Substitutions in a minibinder against dinitrogenase iron-molybdenum cofactor biosynthesis protein

Our target was dinitrogenase iron-molybdenum cofactor biosynthesis protein, possibly just one domain of it: MKIAIPMDDKTMEGDVCISFGRAPYFLFYDIETKDVVFIENSAATSQGGAGIKAAQMVVDNQVDALLTPRCGENAAEVLNAANVKIYKTSSASVQDNIAAFEEGTLPLLDEIHAGFHGHGGK

We started from this minibinder: LRRLERMLEFGQSLSERPPSEVSAAERERVIAHTATLPPAVARRLRRMAERGEIAEMLDAYRVFYQKVRIVARRAERRARGLPPQ

Folding the sequences together gives this model.
């Protein structure tokens, strides 16, 4: 199982970025192999559609789940179409969120926060 | 996919400029392209374009394009006996 996490820095000691589409980096983490890959997010500097473009990158990396504090409606629609589950992060620590995900204690973002979202997805 | 990609690139160019710099011909090209899409998608995009909501229309088109890409990639992988993405 591979997960994606928006990151402020490219280190496992770093924090989850509060912005999905405009995060400077993404962590791709394989739960089984413990492989760690950081990729610079080219969508972060887009004039428009950053959330959709970031979702495309996540899908192209064959991810099973996204751990994020927020996700816009348009990005979520792309991720859902690719069967990427979206979980809400519980803290800033990437390592704490990975541990919580493995324990099954992170809630699904769609299940809890599938309410109203603003236009232009974030 | 090539035709959709070219239209996406054109639409992105439009969204990066102030509305005052977008010609009527450029807007009509986008509107005309919607006639080639599935009816429900075409209707949604046309309404956005008619309201001058070009950035929103482009985002909706990007979502549609990504869904088409996902389905096409899965179909290609099934035809080759590979796992889905």
């Amino acid at each position: 199982m591979k997960i994606a996490i928006p990151m402020d820095d490219k280190t496992m000691e770093g924090d989850v970025c509060i912005s999905f589409g405009r995060a400077p980096y993404f962590l791709f983490y394989d739960i089984e192999t413990k492989d760690v890959v950081f990729i610079e997010n080219s969508a972060a500097t887009s004039q428009g559609g950053a959330g959709i473009k970031a979702a495309q990158m996540v899908v192209d990396n064959q991810v099973d789940a996204l751990l994020t504090p927020r996700c816009g409606e348009n990005a979520a629609e792309v991720l859902n179409a690719a069967n990427v589950k979206i979980y809400k992060t519980s803290s800033a620590s990437v390592q704490d969120n990975i541990a919580a995900f493995e324990e099954g204690t992170l809630p699904l973002l769609d299940e809890i926060h599938a309410g109203f979202h603003g236009h232009g997805g974030k | 996919l090539r035709r959709l990609e070219r239209m996406l690139e054109f639409g992105q160019s439009l969204s990066e400029r102030p509305p005052s710099e977008v010609s009527a011909a450029e807007r009509e090209r986008v509107i005309a392209h919607t006639a080639t899409l599935p009816p429900a998608v075409a209707r949604r995009l046309r309404r956005m374009a008619e309201r001058g909501e070009i950035a929103e229309m482009l985002d909706a088109y990007r979502v549609f394009y990504q869904k088409v890409r996902i389905v096409a990639r899965r179909a290609e992988r099934r035809a080759r006996g590979l796992p889905p993405q």

Every structure and outcome here came from computation, and no affinity was measured.

We began with I70F, and binding was predicted to be far worse than that of the starting design. On the binder's fourth helix, I70 had nestled against the target's V59, A81 and A82. With phenylalanine there, the complex could not be modelled reliably. This small hydrophobic patch probably suited isoleucine better than a bulky, rigid ring.

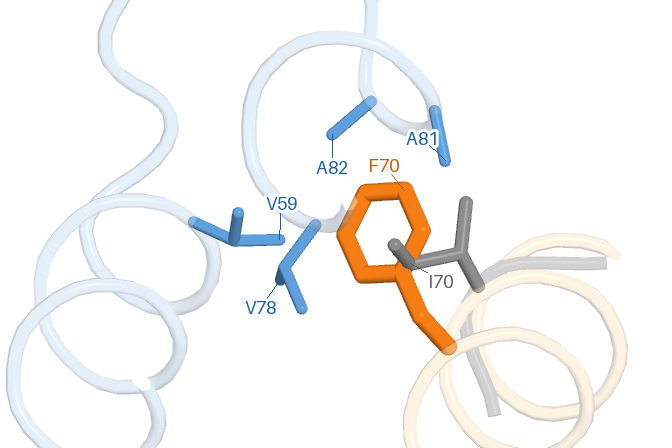
I70F laid onto the earlier pose near V59, V78, A81 and A82, with the old side chain gray, the new one orange and target residues blue. Dashes in these pictures mark polar contacts in a single prediction; the text counts only contacts that most of the models share.

The next step combined E16N, V63T, R69H and R74Y, and predicted affinity fell sharply. The binder's E16 had only grazed the target's Q47, but V63 had rested on I52, N74, E77 and V78. R69 had formed a salt bridge with the target's D60, and R74 had hydrogen bonded to the backbone of A81 and A82. No dependable pose emerged. Losing the long, charged arginines may have hurt, but we could not single out a cause.

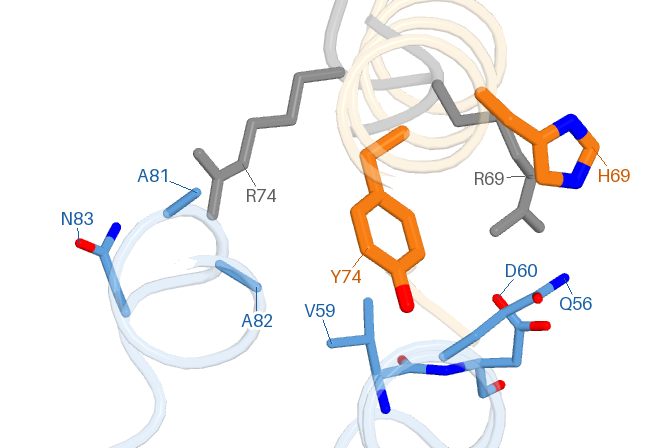
R74Y and R69H laid onto the earlier pose near the target's Q56, V59, D60, A81, A82 and N83.

Under Q66E, I70F, R74K and Q85G together, modelled binding was severely impaired. The binder's Q66 had hydrogen bonded to the target's Q56 and leaned on V78, while Q85, at the tail, had touched Q62. Again the pose was uncertain. Since I70F had caused a large drop by itself, we learned little about the other substitutions.

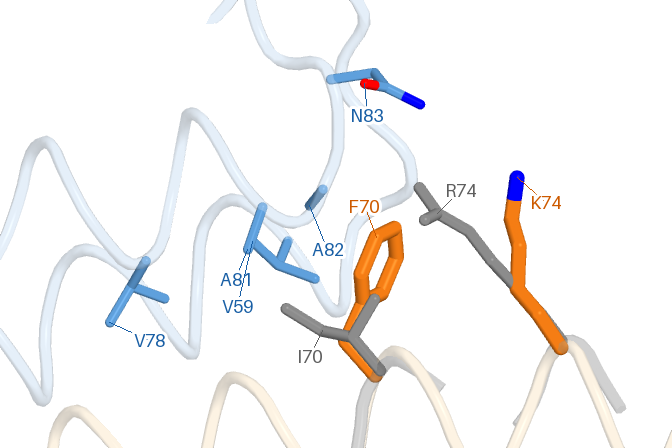
I70F and R74K laid onto the earlier pose near the target's V59, V78, A81, A82 and N83.

After Q66L, binding was predicted to be better than that of the starting design. Leucine gave up the hydrogen bond to the target's Q56 but still lay against Q56 and V78, and a nonpolar side chain was plausibly a better neighbor for that valine. Meanwhile, the binder's R62 picked up a hydrogen bond to Q56, and R74 let go of the target's A82. We carried Q66L forward.

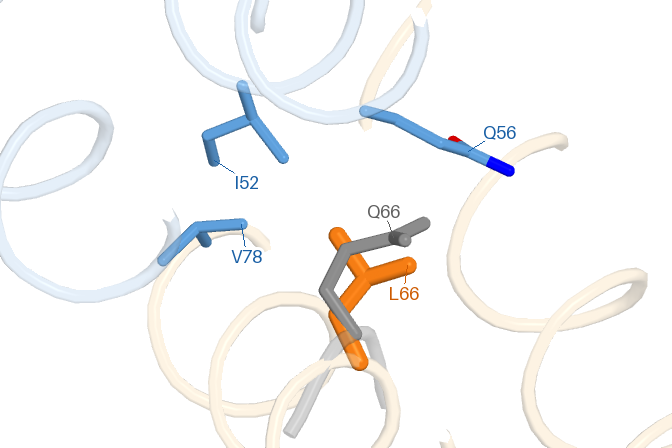
Q66L beside the target's I52, Q56 and V78.

The E16D variant's predicted affinity was roughly maintained. On the binder's first helix, E16 had brushed the target's Q47 and K53, and the shorter aspartate brushed only Q47, so little seemed to be at stake. The hydrogen bond from the binder's R62 to the target's Q56 also vanished, suggesting that it had not been the main benefit of Q66L. We did not keep E16D at this step.

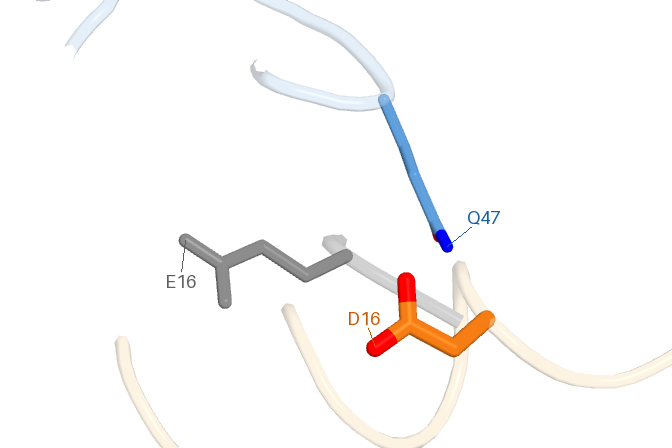
E16D near the target's Q47, with the old binder laid onto the new pose.

With P18E, Y65V, A79R and P83A, computed binding was essentially preserved. Only P18, in a binder loop, had made steady contact, resting on the target's Q47. None of the new residues engaged the target consistently, and the binder's R62 again lost its bond to Q56. These positions appeared tolerant, but the set was not retained.

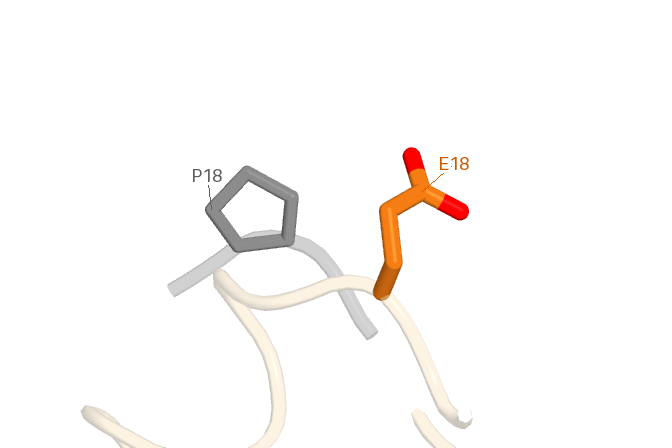
P18E, with the old binder laid onto the new pose and no target residue close enough to draw.

Binding after K67E was predicted to be far worse than that of the best design so far. The binder's K67 had lain along the target's E77 and A81, forming a salt bridge with E77. The variant had no trustworthy pose. Think of the charges here: reversing one of them would most likely have turned an attraction into a repulsion, right beside the hydrophobic contacts.

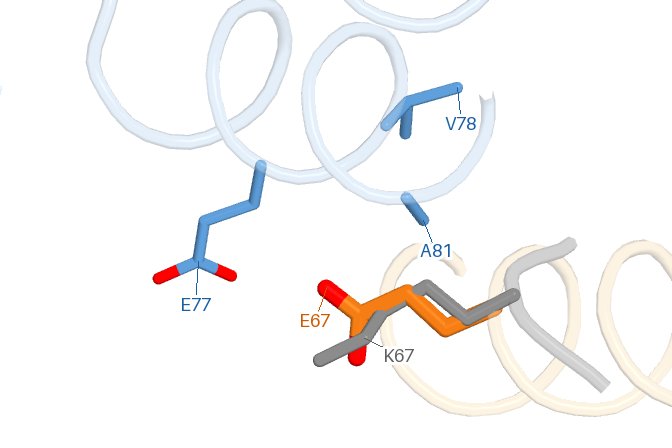
K67E beside the target's E77, V78 and A81.

The variant with E16A, R62L, V63T and R69K had about the same predicted affinity as the best design so far. The binder's A16 still skimmed the target's Q47, but L62 lost the arginine's contacts with I52, K53 and Q56. T63 stayed on the target's N74 and E77 while leaving I52 and V78. Both K69 and the unchanged R73 lacked the earlier salt bridges to the target's D60, and R74 traded its bond to A81 for contact with A82.

The contacts did not explain why so many losses cost so little. Threonine, close to valine in shape, was evidently tolerable at binder position 63 in this company, and the bridges to D60 looked dispensable. We kept none of these substitutions.

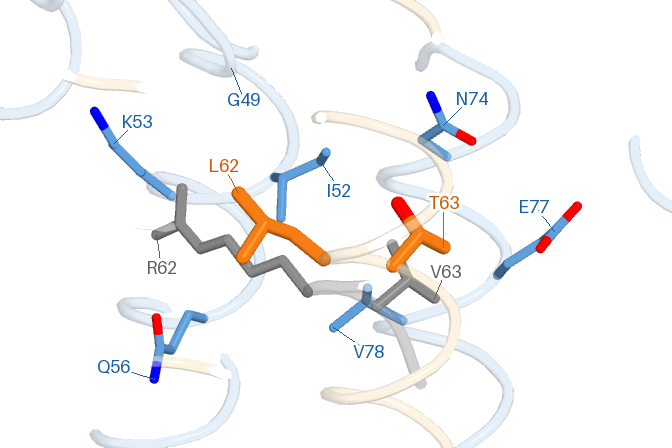
V63T and R62L with the target's G49, I52, K53, Q56, N74, E77 and V78.

Under L66E and R74H, predicted binding was badly impaired, and the binder could not be placed with confidence. L66 had covered the target's Q56 and V78, and R74 had reached the backbone of A81. Glutamate would be costly to bury against a valine, and histidine may have been too short to replace arginine. Either could have been responsible.

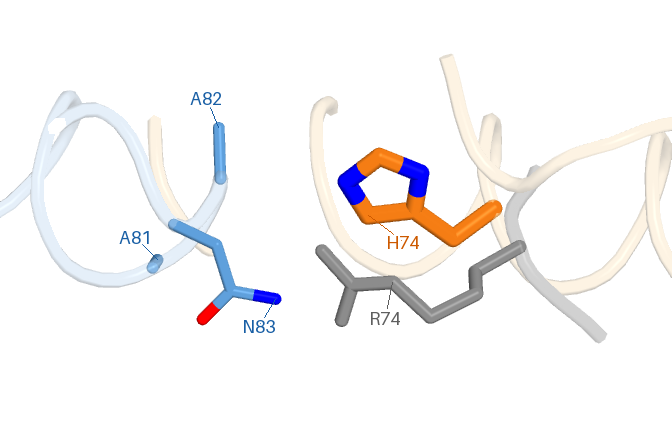
R74H laid onto the earlier pose near the target's A81, A82 and N83.

After E5N, Q12E, E16D and Y61F, binding was predicted to be better than that of the best design so far. On the binder's first helix, Q12 had scarcely reached the target's Q56, whereas E12 lay against K53 and formed a salt bridge with it. D16 lightly touched the target's S46 and Q47, and binder positions 5 and 61 had no lasting contact before or after.

The binder also engaged the target's loop at G48, whose backbone now hydrogen bonded to the backbone of S15 and to R62, which had left Q56. The new charge pair was an appealing explanation, especially as E16D alone had been neutral, but Q12E was not tested separately. We carried all four forward.

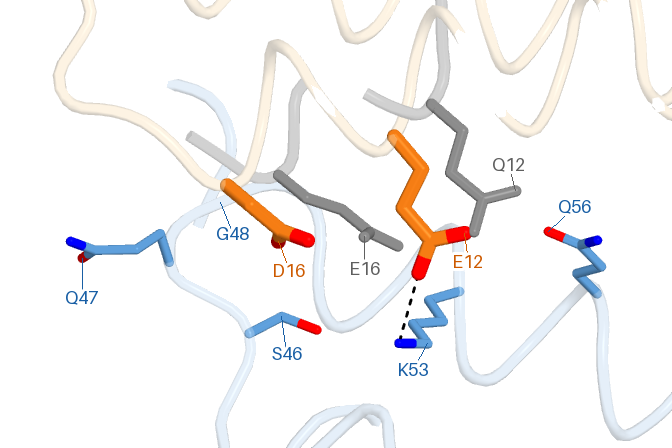
E16D and Q12E with the target's S46, Q47, G48, K53 and Q56.

The V63Y and L66I variant's predicted affinity dropped steeply. The binder's V63 and L66 had both rested on the target's V78, and no reliable pose remained. Tyrosine may have overfilled the space that valine occupied among the target's I52, N74, E77 and V78, though isoleucine's different branching could also have disturbed the fit.

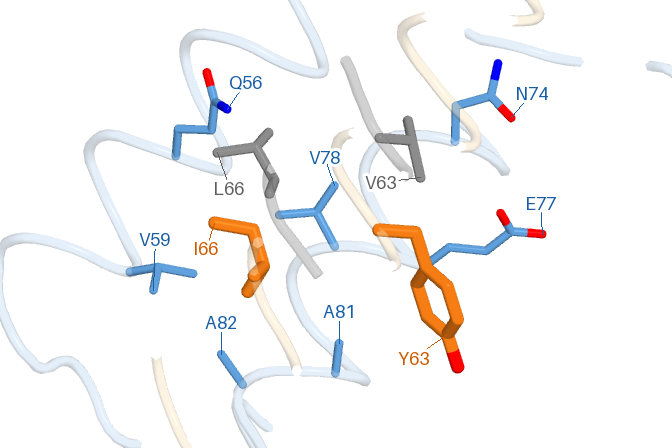
V63Y and L66I with the target's Q56, V59, N74, E77, V78, A81 and A82.

With E12W, modelled binding was impaired. Tryptophan spread across the target's G49, I52 and K53 and hydrogen bonded to Q56. Yet the salt bridge to K53 was gone, as were the bonds from the binder's S15 and R62 to the target's G48. Broader contact apparently did not repay those losses, and we kept E12.

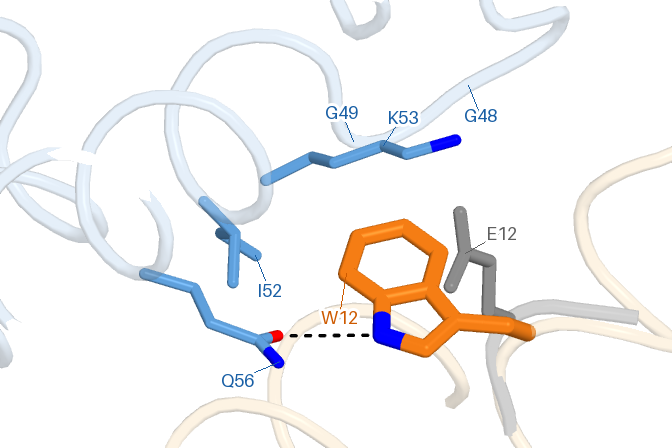
E12W with the target's G48, G49, I52, K53 and Q56.

Binding after T34V was predicted to be worse than that of the best design so far. This position, on the binder's second helix, had no regular contact with the target as either residue. Even so, the binder's E12 no longer packed against the target's K53, and S15 and R62 lost their bonds to G48. Removing the hydroxyl may have shifted the binder's own helices, but that was only an inference. T34 stayed.

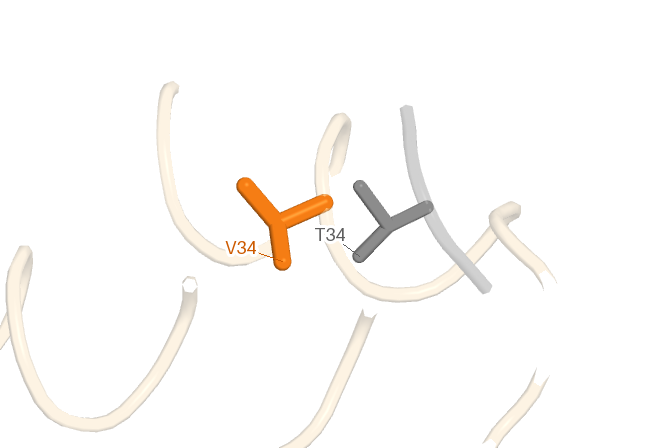
T34V, with the old binder laid onto the new pose and no target residue close enough to draw.

The P38D and A55R variant's predicted affinity rose substantially. Position 38, in a binder loop, stayed clear of steady contact. On the fourth helix, A55 had been similarly uninvolved, while R55 just reached the target's G48. So light a touch did not explain so large a gain, and we could not divide the credit. Both substitutions were carried forward.

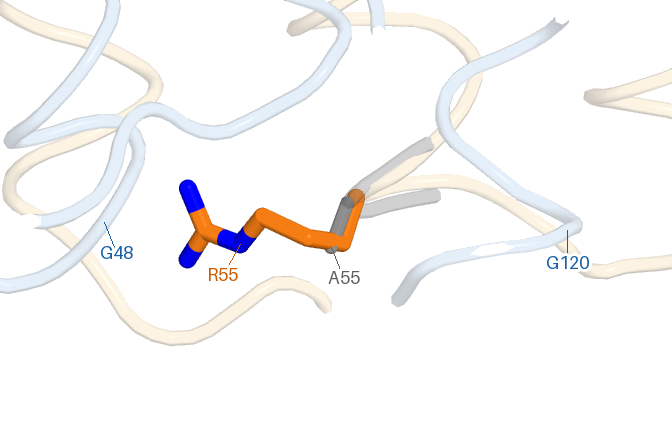
A55R near the target's G48 and G120.

Under R55K, computed binding was greatly impaired. Lysine grazed the target's G49 instead of G48, and the binder's E12 lost its packing against the target's K53. Position 55 therefore mattered in this design, and positive charge alone seemed insufficient. Arginine's longer reach and broad guanidinium group may have suited the glycine-rich loop, although the contacts left the size of the drop unexplained. We kept R55.

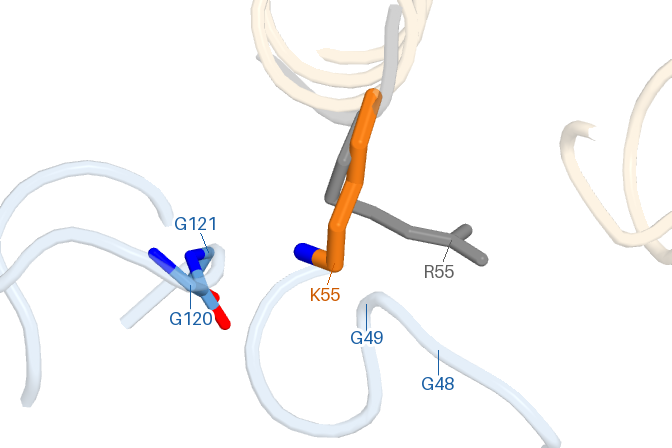
R55K near the target's G48, G49, G120 and G121.

After S15T, R62H, V63H and I70V, binding was predicted to be far worse than that of the best design so far. The binder's S15 had made a backbone hydrogen bond with the target's G48, R62 and V63 had rested on I52, and I70 had covered V59, A81 and A82. The variant yielded no convincing pose. A polar ring at 63 or a smaller side chain at 70 could have spoiled the packing, but neither was isolated.

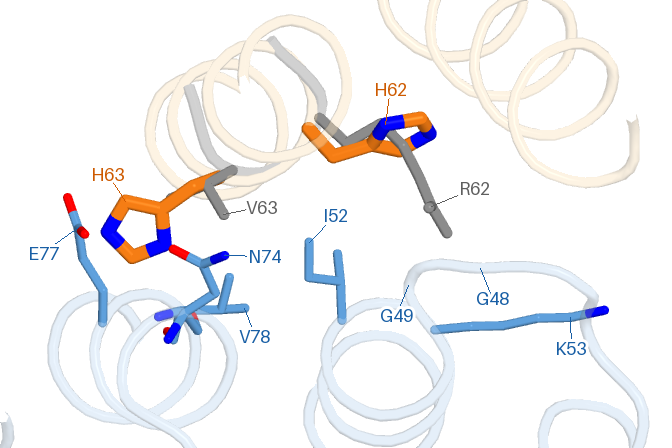
V63H and R62H laid onto the earlier pose near the target's G48, G49, I52, K53, N74, E77 and V78.

The best design overall thus carried E5N, Q12E, E16D, P38D, A55R, Y61F and Q66L. It had a confidently modelled interface and was predicted to bind far better than the start.

Here is its sequence: LRRLNRMLEFGESLSDRPPSEVSAAERERVIAHTATLDPAVARRLRRMAERGEIREMLDAFRVFYLKVRIVARRAERRARGLPPQ

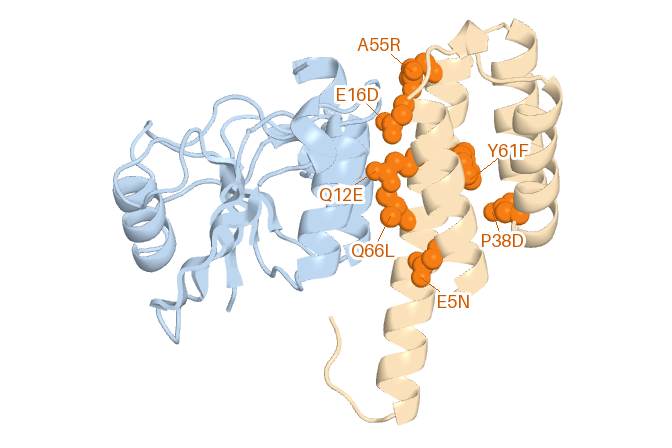
The whole final complex, with the target pale blue, the binder pale orange and side chains that differ from the start as orange spheres.

So what did this target want? The predictions favored a binder helix with moderately sized aliphatic side chains at its center: V63 against the target's I52 and V78, L66 against Q56 and V78, and I70 against V59, A81 and A82. Around them, they favored a positive K67 facing the target's E77, an acidic E12 beside K53, and the S15 backbone paired with G48. Arginine was strongly preferred to lysine at binder position 55, and T34 was worth keeping despite its lack of contact. R74 reached the target's A81 backbone but was never tested alone, while the contacts of R62 and R69 appeared more negotiable.

The predictions argued against phenylalanine at binder position 70, glutamate at 67 and tryptophan at 12. With less certainty, because they came with other substitutions, they also discouraged rings at 63 and glutamate at 66.